# A nanobody against the helical face of a DUF4936 protein

The surface this nanobody covers is an acidic helix bearing an exposed tryptophan, together with a neighbouring loop and strands. It belongs to a DUF4936 domain-containing protein from Pseudomonadota.

Target sequence: MPCSYYIYYRVAPDKVEDCGPKIRELLAAVEKKTGITGRLLRKRGEPLLWMEVYEHVRDEAQFEWEVADIADQLKVKECLEADTTRHVECFETNA

Starting nanobody: QVQLVESGGGLVQPGGRLRLSCAASGFTFSRYNMQWYRQSPGTERELVAAIGFDGKYTDYGDSVKGRFTISRDNAKTTVYLEMNSLKPEDTATYYCSARRMDRRYWGRGTQVTVSS

In silico complex, binder last:
């Protein structure tokens, strides 16, 4: 059963301009390596809370490796709120 | 408590072989991608091999491709590195790593020395 990944985190207020391009580059690189198109969302009313959405992931092991490795290469952690991480939830279709 | 314990390192002649093992405990091994990294003094750690938690996805560093094989046994919570055709430039400390998204654990390392 394919899984959809929801990856969310808080961006440091002074890093918003730097973070947008980094995440867009992350989405592009992940798509190139895995074929999975991601989307970047921002929570209404909480503009520093962002979410990446990747749907219908079949090769979860490759996806999780590539997303994490590319995020490291792009130094995505540097634009997050101090001492926080990217949270991950994985949901499958409810039949 | 998470532990990654490497073993199987040692001194070996050029052209020889070794098999490294990494015994894992304290986390859900079947949910983590596993890797071997290596580091020589004065250099940064470099990826040697990676294997997905399903045992199907693998990746290798260019310098070891065709000579090294990574494998895992989820029942024994162990990852292996079969090293063939060893060269002096393979001399390094080899580290086991477990990764799930932004969470990563490291072992303490095992020394591999390839020398006459």
């Amino acid at each position: 059963m394919p899984c959809s990944y929801y990856i969310y985190y808080r961006v440091a207020p002074d890093k918003v301009e730097d973070c947008g391009p980094k995440i867009r580059e992350l989405l592009a690189a992940v798509e190139k390596k895995t074929g999975i198109t991601g989307r970047l969302l921002r929570k209404r009313g909480e503009p520093l809370l962002w979410m990446e959405v990747y749907e219908h992931v079949r090769d979860e092991a490759q996806f999780e490796w590539e997303v994490a490795d590319i995020a490291d290469q792009l130094k995505v952690k540097e634009c997050l709120e101090a001492d926080t991480t990217r949270h991950v939830e994985c949901f499958e279709t409810n039949a | 408590q998470v532990q990654l314990v490497e073993s199987g390192g040692g001194l070996v002649q050029p052209g020889g072989r070794l098999r490294l093992s990494c015994a894992a405990s304290g986390f859900t091994f079947s949910r983590y991608n596993m890797q071997w990294y290596r580091q020589s003094p004065g250099t940064e750690r470099e990826l040697v091999a990676a294997i997905g938690f399903d045992g199907k996805y693998t990746d290798y560093g260019d310098s070891v491709k065709g000579r090294f094989t990574i494998s895992r046994d989820n029942a024994k919570t162990t990852v292996y590195l079969e090293m063939n055709s060893l060269k002096p430039e393979d001399t390094a400390t080899y580290y086991c790593s477990a990764r799930r998204m932004d969470r990563r654990y490291w072992g303490r390392g095992t020394q591999v020395t390839v020398s006459s």

All structures and changes in binding described here come from computational prediction, with no laboratory measurement. Each round makes one or more replacements in the template, meaning the best design so far.

## Along the helix and the adjoining loop

Round 1 combines Q35R in CDR1 with D102K in CDR3, and is predicted to be strongly deleterious. In the template, Q35 rests on target W65 and D102 on target T85. The variant cannot be placed reliably, so neither replacement can be singled out, but extra positive charge evidently does not guarantee a fit to this acidic surface.

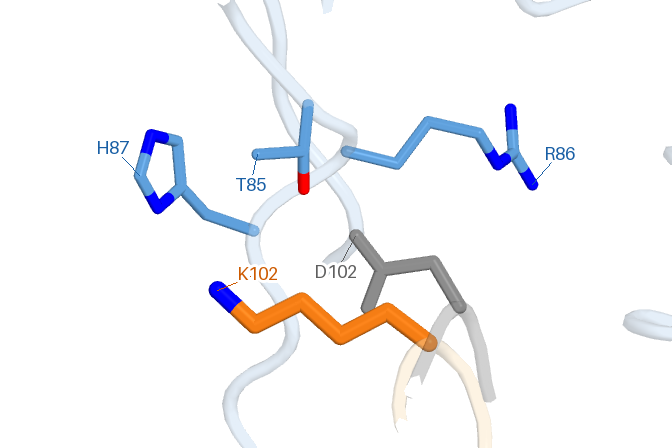
D102K beside target T85, R86 and H87, with the old side chain in gray, the new one in orange and target residues in blue. Dashes in these pictures mark polar contacts in a single prediction; the description keeps to bonds found in a majority of the models.

In round 2, N33R in CDR1 with G52F in CDR2 underperforms badly in silico. Beforehand, N33 hydrogen-bonds to the backbone of target A61, which G52 just grazes. No dependable complex emerges afterwards, perhaps because these larger side chains together crowd the helix.

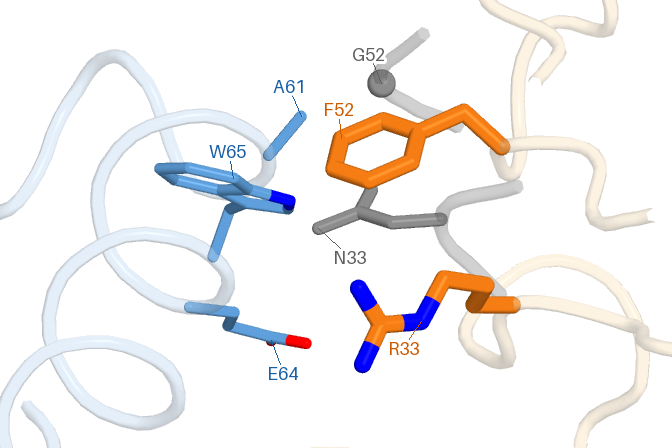
N33R and G52F near target A61, E64 and W65.

Round 3 tests R99M in CDR3, which is predicted to be neutral. The arginine lies against target A68 and forms a salt bridge with D72. Methionine keeps A68 and trades the bridge for packing on target W65, while binder F53 loses target E64. Nonpolar contact may offset the lost charge pair. The template keeps R99.

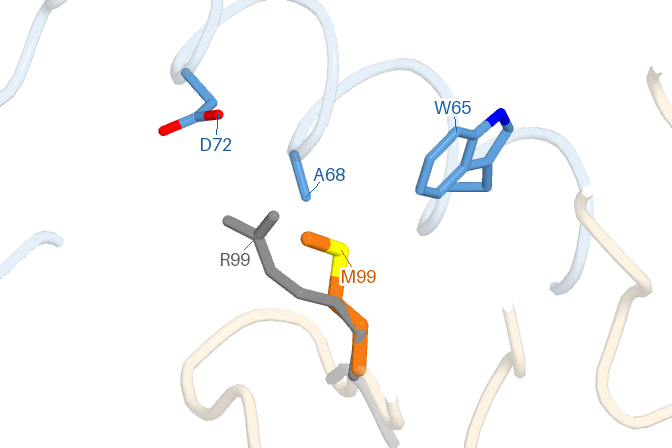
R99M with target W65, A68 and D72.

Round 4 pairs G52Y and D54L in CDR2, and is predicted to impair binding severely. The original glycine skims target A61, and D54 sits near the like charge of target D59. Leucine would remove that repulsion, but the variant has no reliable placement. Bulk at position 52 is a possible cause, though it is not isolated here.

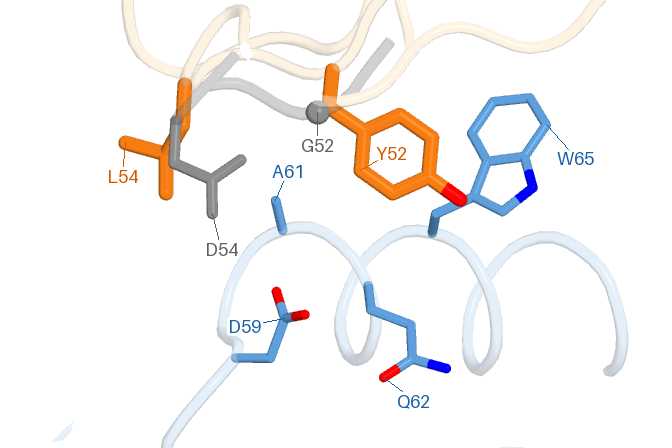
G52Y and D54L near target D59, A61, Q62 and W65.

With D59N in CDR2 and R100K in CDR3, round 5 outperforms the template in silico. Binder D59 has no lasting contact, whereas N59 brushes target W65. R100 only grazes target E64, whereas K100 forms a salt bridge with it. Either that bridge or the removal of a negative charge near an acidic helix could help. Both replacements enter the template.

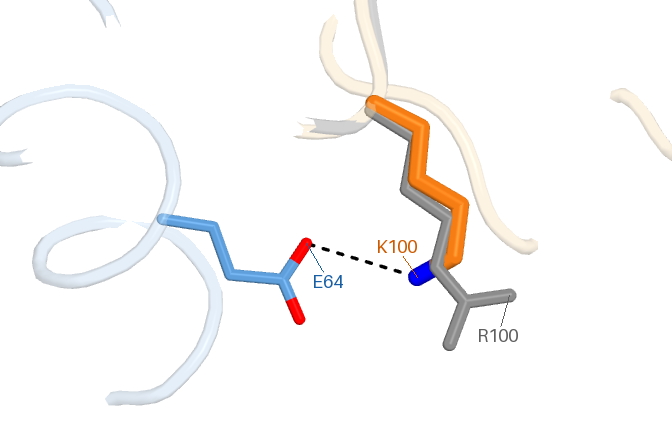
R100K beside target E64.

K100S, in round 6, is predicted to be neutral. Serine gives up the bridge to target E64 and lightly touches A68. Meanwhile binder R31 pairs with E64, and binder D54 and M101 gain packing on target A61 and Y5, respectively. The lysine thus seems dispensable, possibly because another basic residue can take over. K100 stays.

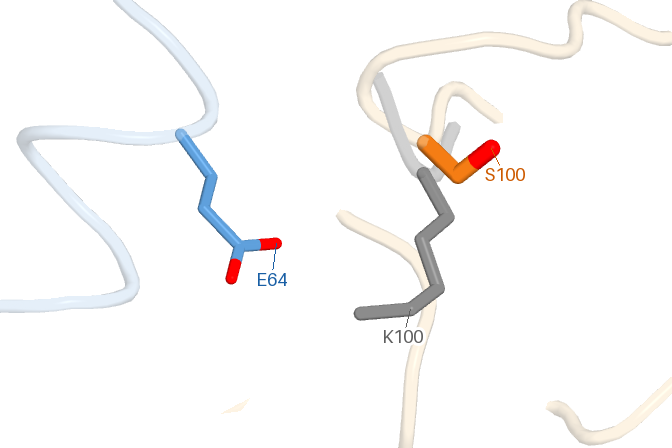
K100S beside target E64.

Round 7 spans the three CDRs with N33Q, N59A and M101Q, and is predicted to impair binding. Position 33 shifts its hydrogen bond from the backbone of target A61 to that of E64, and both Q33 and A59 lean on target W65. M101 covers target E64, V67 and V88, but glutamine retains only V88, and the bridge from binder K100 disappears. A polar amide may suit this valine patch poorly, although the other replacements could also be responsible.

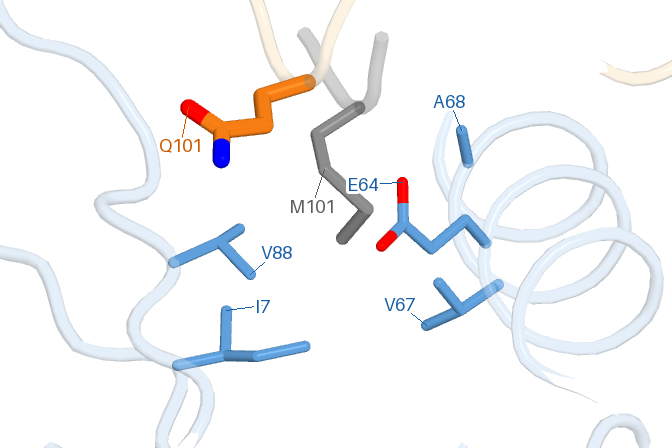
M101Q among target I7, E64, V67, A68 and V88.

## CDR2 and the start of the helix

Round 8 makes F53I, which underperforms in silico. The phenylalanine ring spreads over target E60, A61 and E64, while isoleucine reaches only A61. The binder also loses its N33 hydrogen bond and K100 salt bridge, suggesting that the ring helps seat the neighbouring loops.

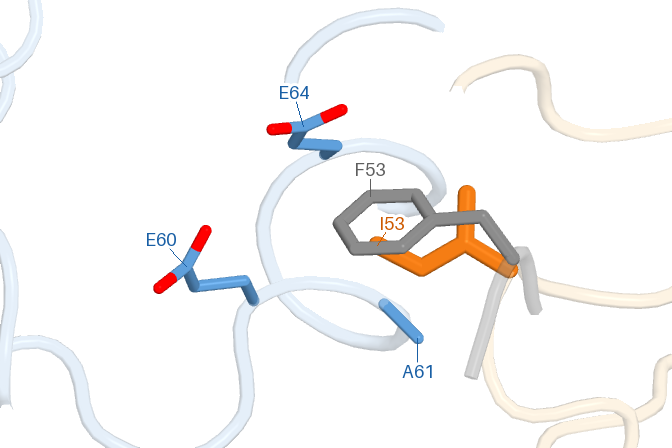
F53I with target E60, A61 and E64.

F53R follows in round 9 and is predicted to be strongly deleterious. Arginine forms salt bridges with target E60 and E64 and still lies against E64, but gives up the ring's contact with A61. The polar links from binder N33 and K100 again vanish. Complementary charge seems a poor substitute for the ring's fit.

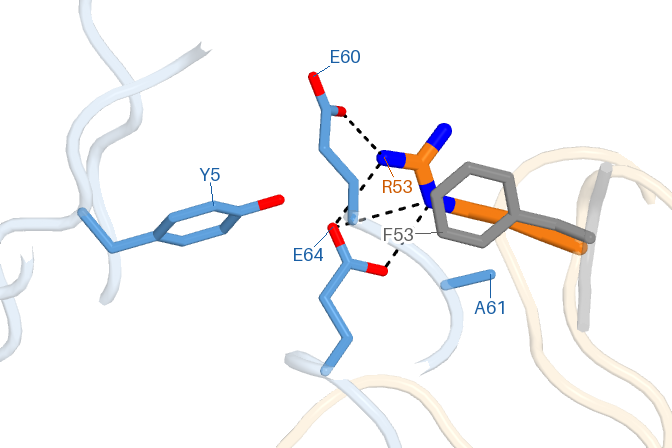
F53R with target Y5, E60, A61 and E64.

In round 10, D54M is predicted to impair binding. It removes the like-charge approach to target D59, leaving a methionine that skims target E60 and A61, while binder N33 gains packing on A61. These contacts do not explain the decline, and D54 remains.

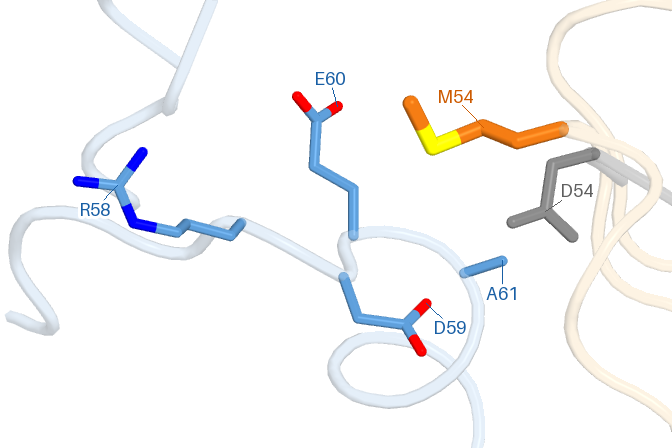
D54M near target R58, D59, E60 and A61.

Round 11 joins A50M and G52F in CDR2, and the pair underperforms in silico. Position 50 contacts target W65 before and after. F52 extends over target A61, Q62 and W65, where glycine hardly reaches A61, and binder R31 gains bridges to target E60 and E64. However, binder Y57 loses its packing on Q62 and W65, and framework L47 also loses W65. The new ring may be displacing useful neighbours.

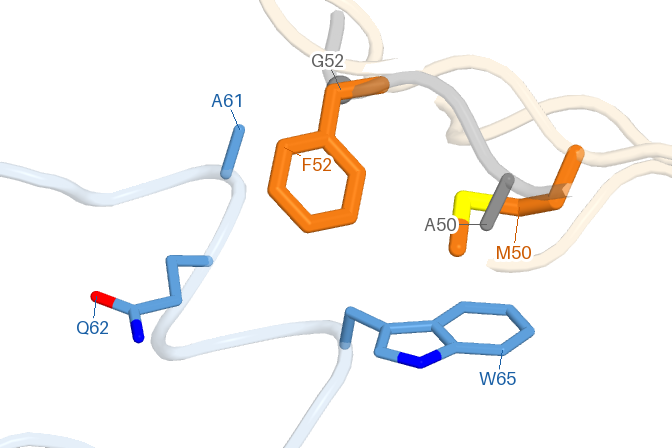
G52F and A50M with target A61, Q62 and W65.

## The loop edge and the helix centre

Round 12 brings R31K in CDR1, G55A in CDR2 and D102I in CDR3, together predicted to improve binding. R31 has no persistent contact and K31 just reaches target E64, while position 55 makes no stable contact in either form. In this template, D102 engages target R86 through packing, a salt bridge and a backbone hydrogen bond. Isoleucine instead lies against target R86 and V88, and binder D54 gains target A61. Hydrophobic contact at this edge is a plausible reason, but no replacement is tested alone. All three are carried forward.

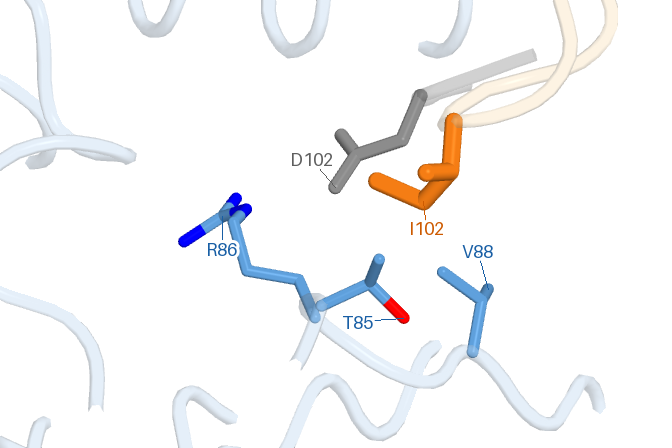
D102I with target T85, R86 and V88.

Q35W, F53M and R99Y make up round 13, which is predicted to impair binding severely. They alter the supports for target W65, for E60 and A61, and for A68 and D72, respectively. No trustworthy complex results, so the cause is unresolved. Reshaping so much of the helix contact at once may be too disruptive.

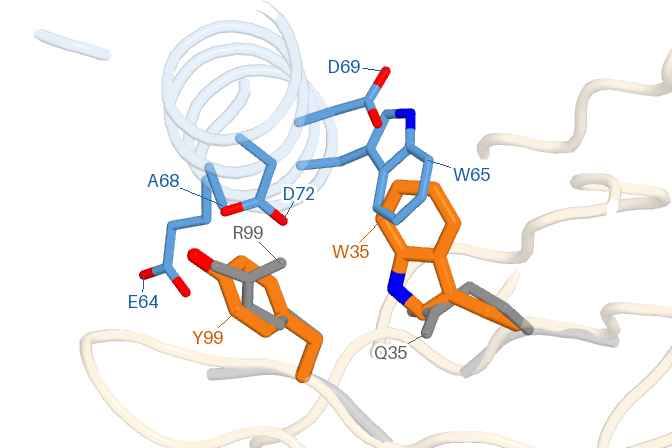
R99Y and Q35W, with the variant overlaid on the earlier design's pose, near target E64, W65, A68, D69 and D72.

Round 14 takes F53M alone, and it is predicted to be deleterious. Methionine meets target E60 and A61 just as phenylalanine does in this template, though binder I102 loses target V88. The local contacts offer little explanation, but a flexible chain may fit less snugly than a flat ring.

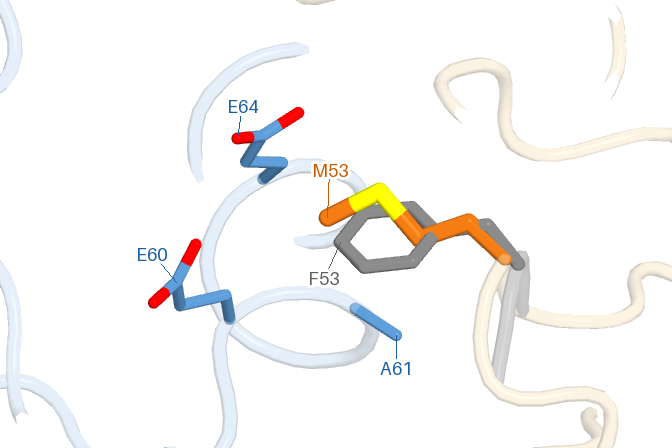
F53M with target E60, A61 and E64.

Round 15, with Y57R in CDR2 and K100Y and I102E in CDR3, underperforms by a wide margin in silico. R57 keeps the tyrosine's packing on target Q62 and W65 and turns its hydrogen bond to E66 into a salt bridge. E102 bridges to target R86 but leaves V88, and Y100 merely grazes target E64 where lysine forms a bridge. On target W65, binder N33 and N59 replace Q35 and L47, and N33 loses its backbone hydrogen bond. The new charge pairs apparently cannot make up for this rearrangement.

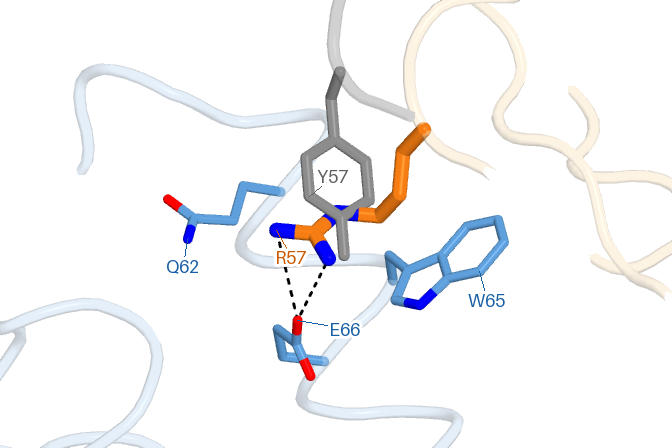
Y57R with target Q62, W65 and E66.

Round 16 tries F53R on the current template, where it is again predicted to be strongly deleterious. Salt bridges to target E60 and E64 replace the ring's packing on E60 and A61, and binder K100 once more loses E64. The arginine may compete with the lysine for that glutamate.

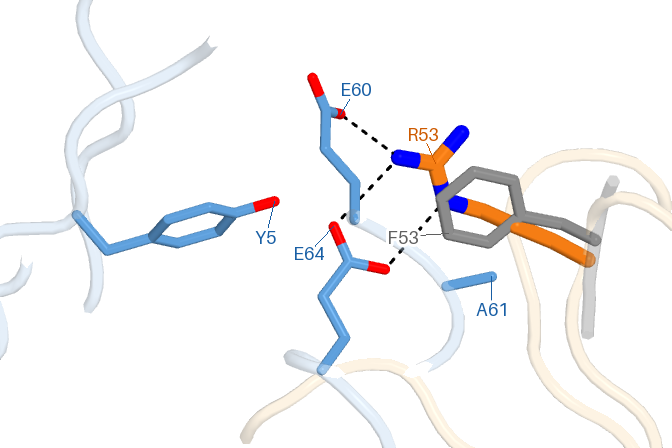
F53R near target Y5, E60, A61 and E64.

In round 17, A50M alone is predicted to be beneficial and joins the template. Both side chains touch target W65, but the longer methionine may cover its indole ring more fully. Binder N59 gains a hydrogen bond to target E66, while binder Y57 leaves W65 and I102 leaves target V88. This points to G52F as the liability in round 11, although the template has changed since then.

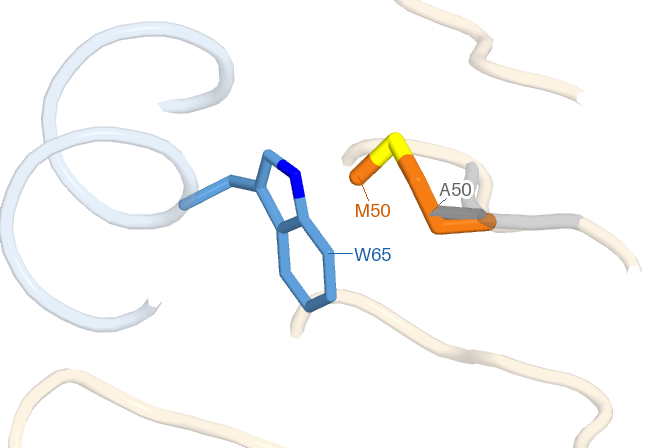
A50M beside target W65.

## The whole interface

The round 17 design is the best overall and far outperforms the starting nanobody in silico, with a confidently modelled interface. It carries R31K, A50M, G55A, D59N, R100K and D102I.

Final nanobody: QVQLVESGGGLVQPGGRLRLSCAASGFTFSKYNMQWYRQSPGTERELVAMIGFDAKYTNYGDSVKGRFTISRDNAKTTVYLEMNSLKPEDTATYYCSARKMIRRYWGRGTQVTVSS

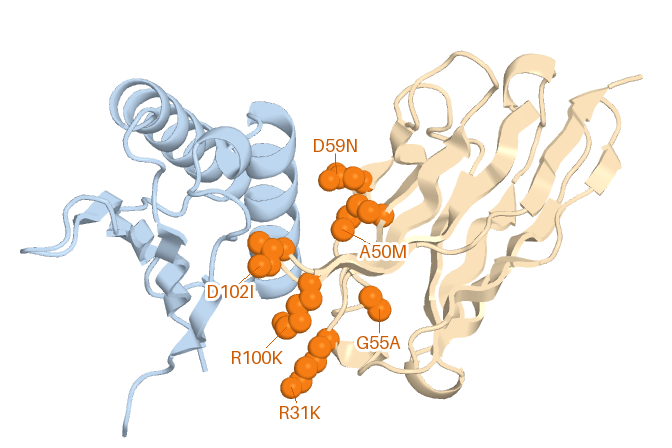
The final complex, with the target in pale blue, the binder in pale orange and side chains that differ from the start as orange spheres.

The predictions favor a binder that packs closely along the helix. Binder Q35, L47 and M50 surround target W65, with methionine preferred to alanine at position 50. At position 53, facing target E60, A61 and E64, phenylalanine is preferred to every alternative tried. Hydrophobic residues at 101 and 102 cover the target's valine patch and adjoining loop, though the evidence for them comes from combined replacements.

Polar contacts complete the modelled site. Binder N33 hydrogen-bonds to the backbone of target A61, and binder Y57 and N59 to target E66. Binder K100 pairs with target E64, and binder R99 and R104 with target D72, although positions 99 and 100 each tolerate an uncharged replacement.

The predictions argue against trading the ring at 53 for charge, against a hydrophobic residue in place of D54 and, less directly, against bulk at G52 or larger side chains at 33 and 35. Even on this acidic surface, they favor preserving established packing over adding salt bridges at its expense.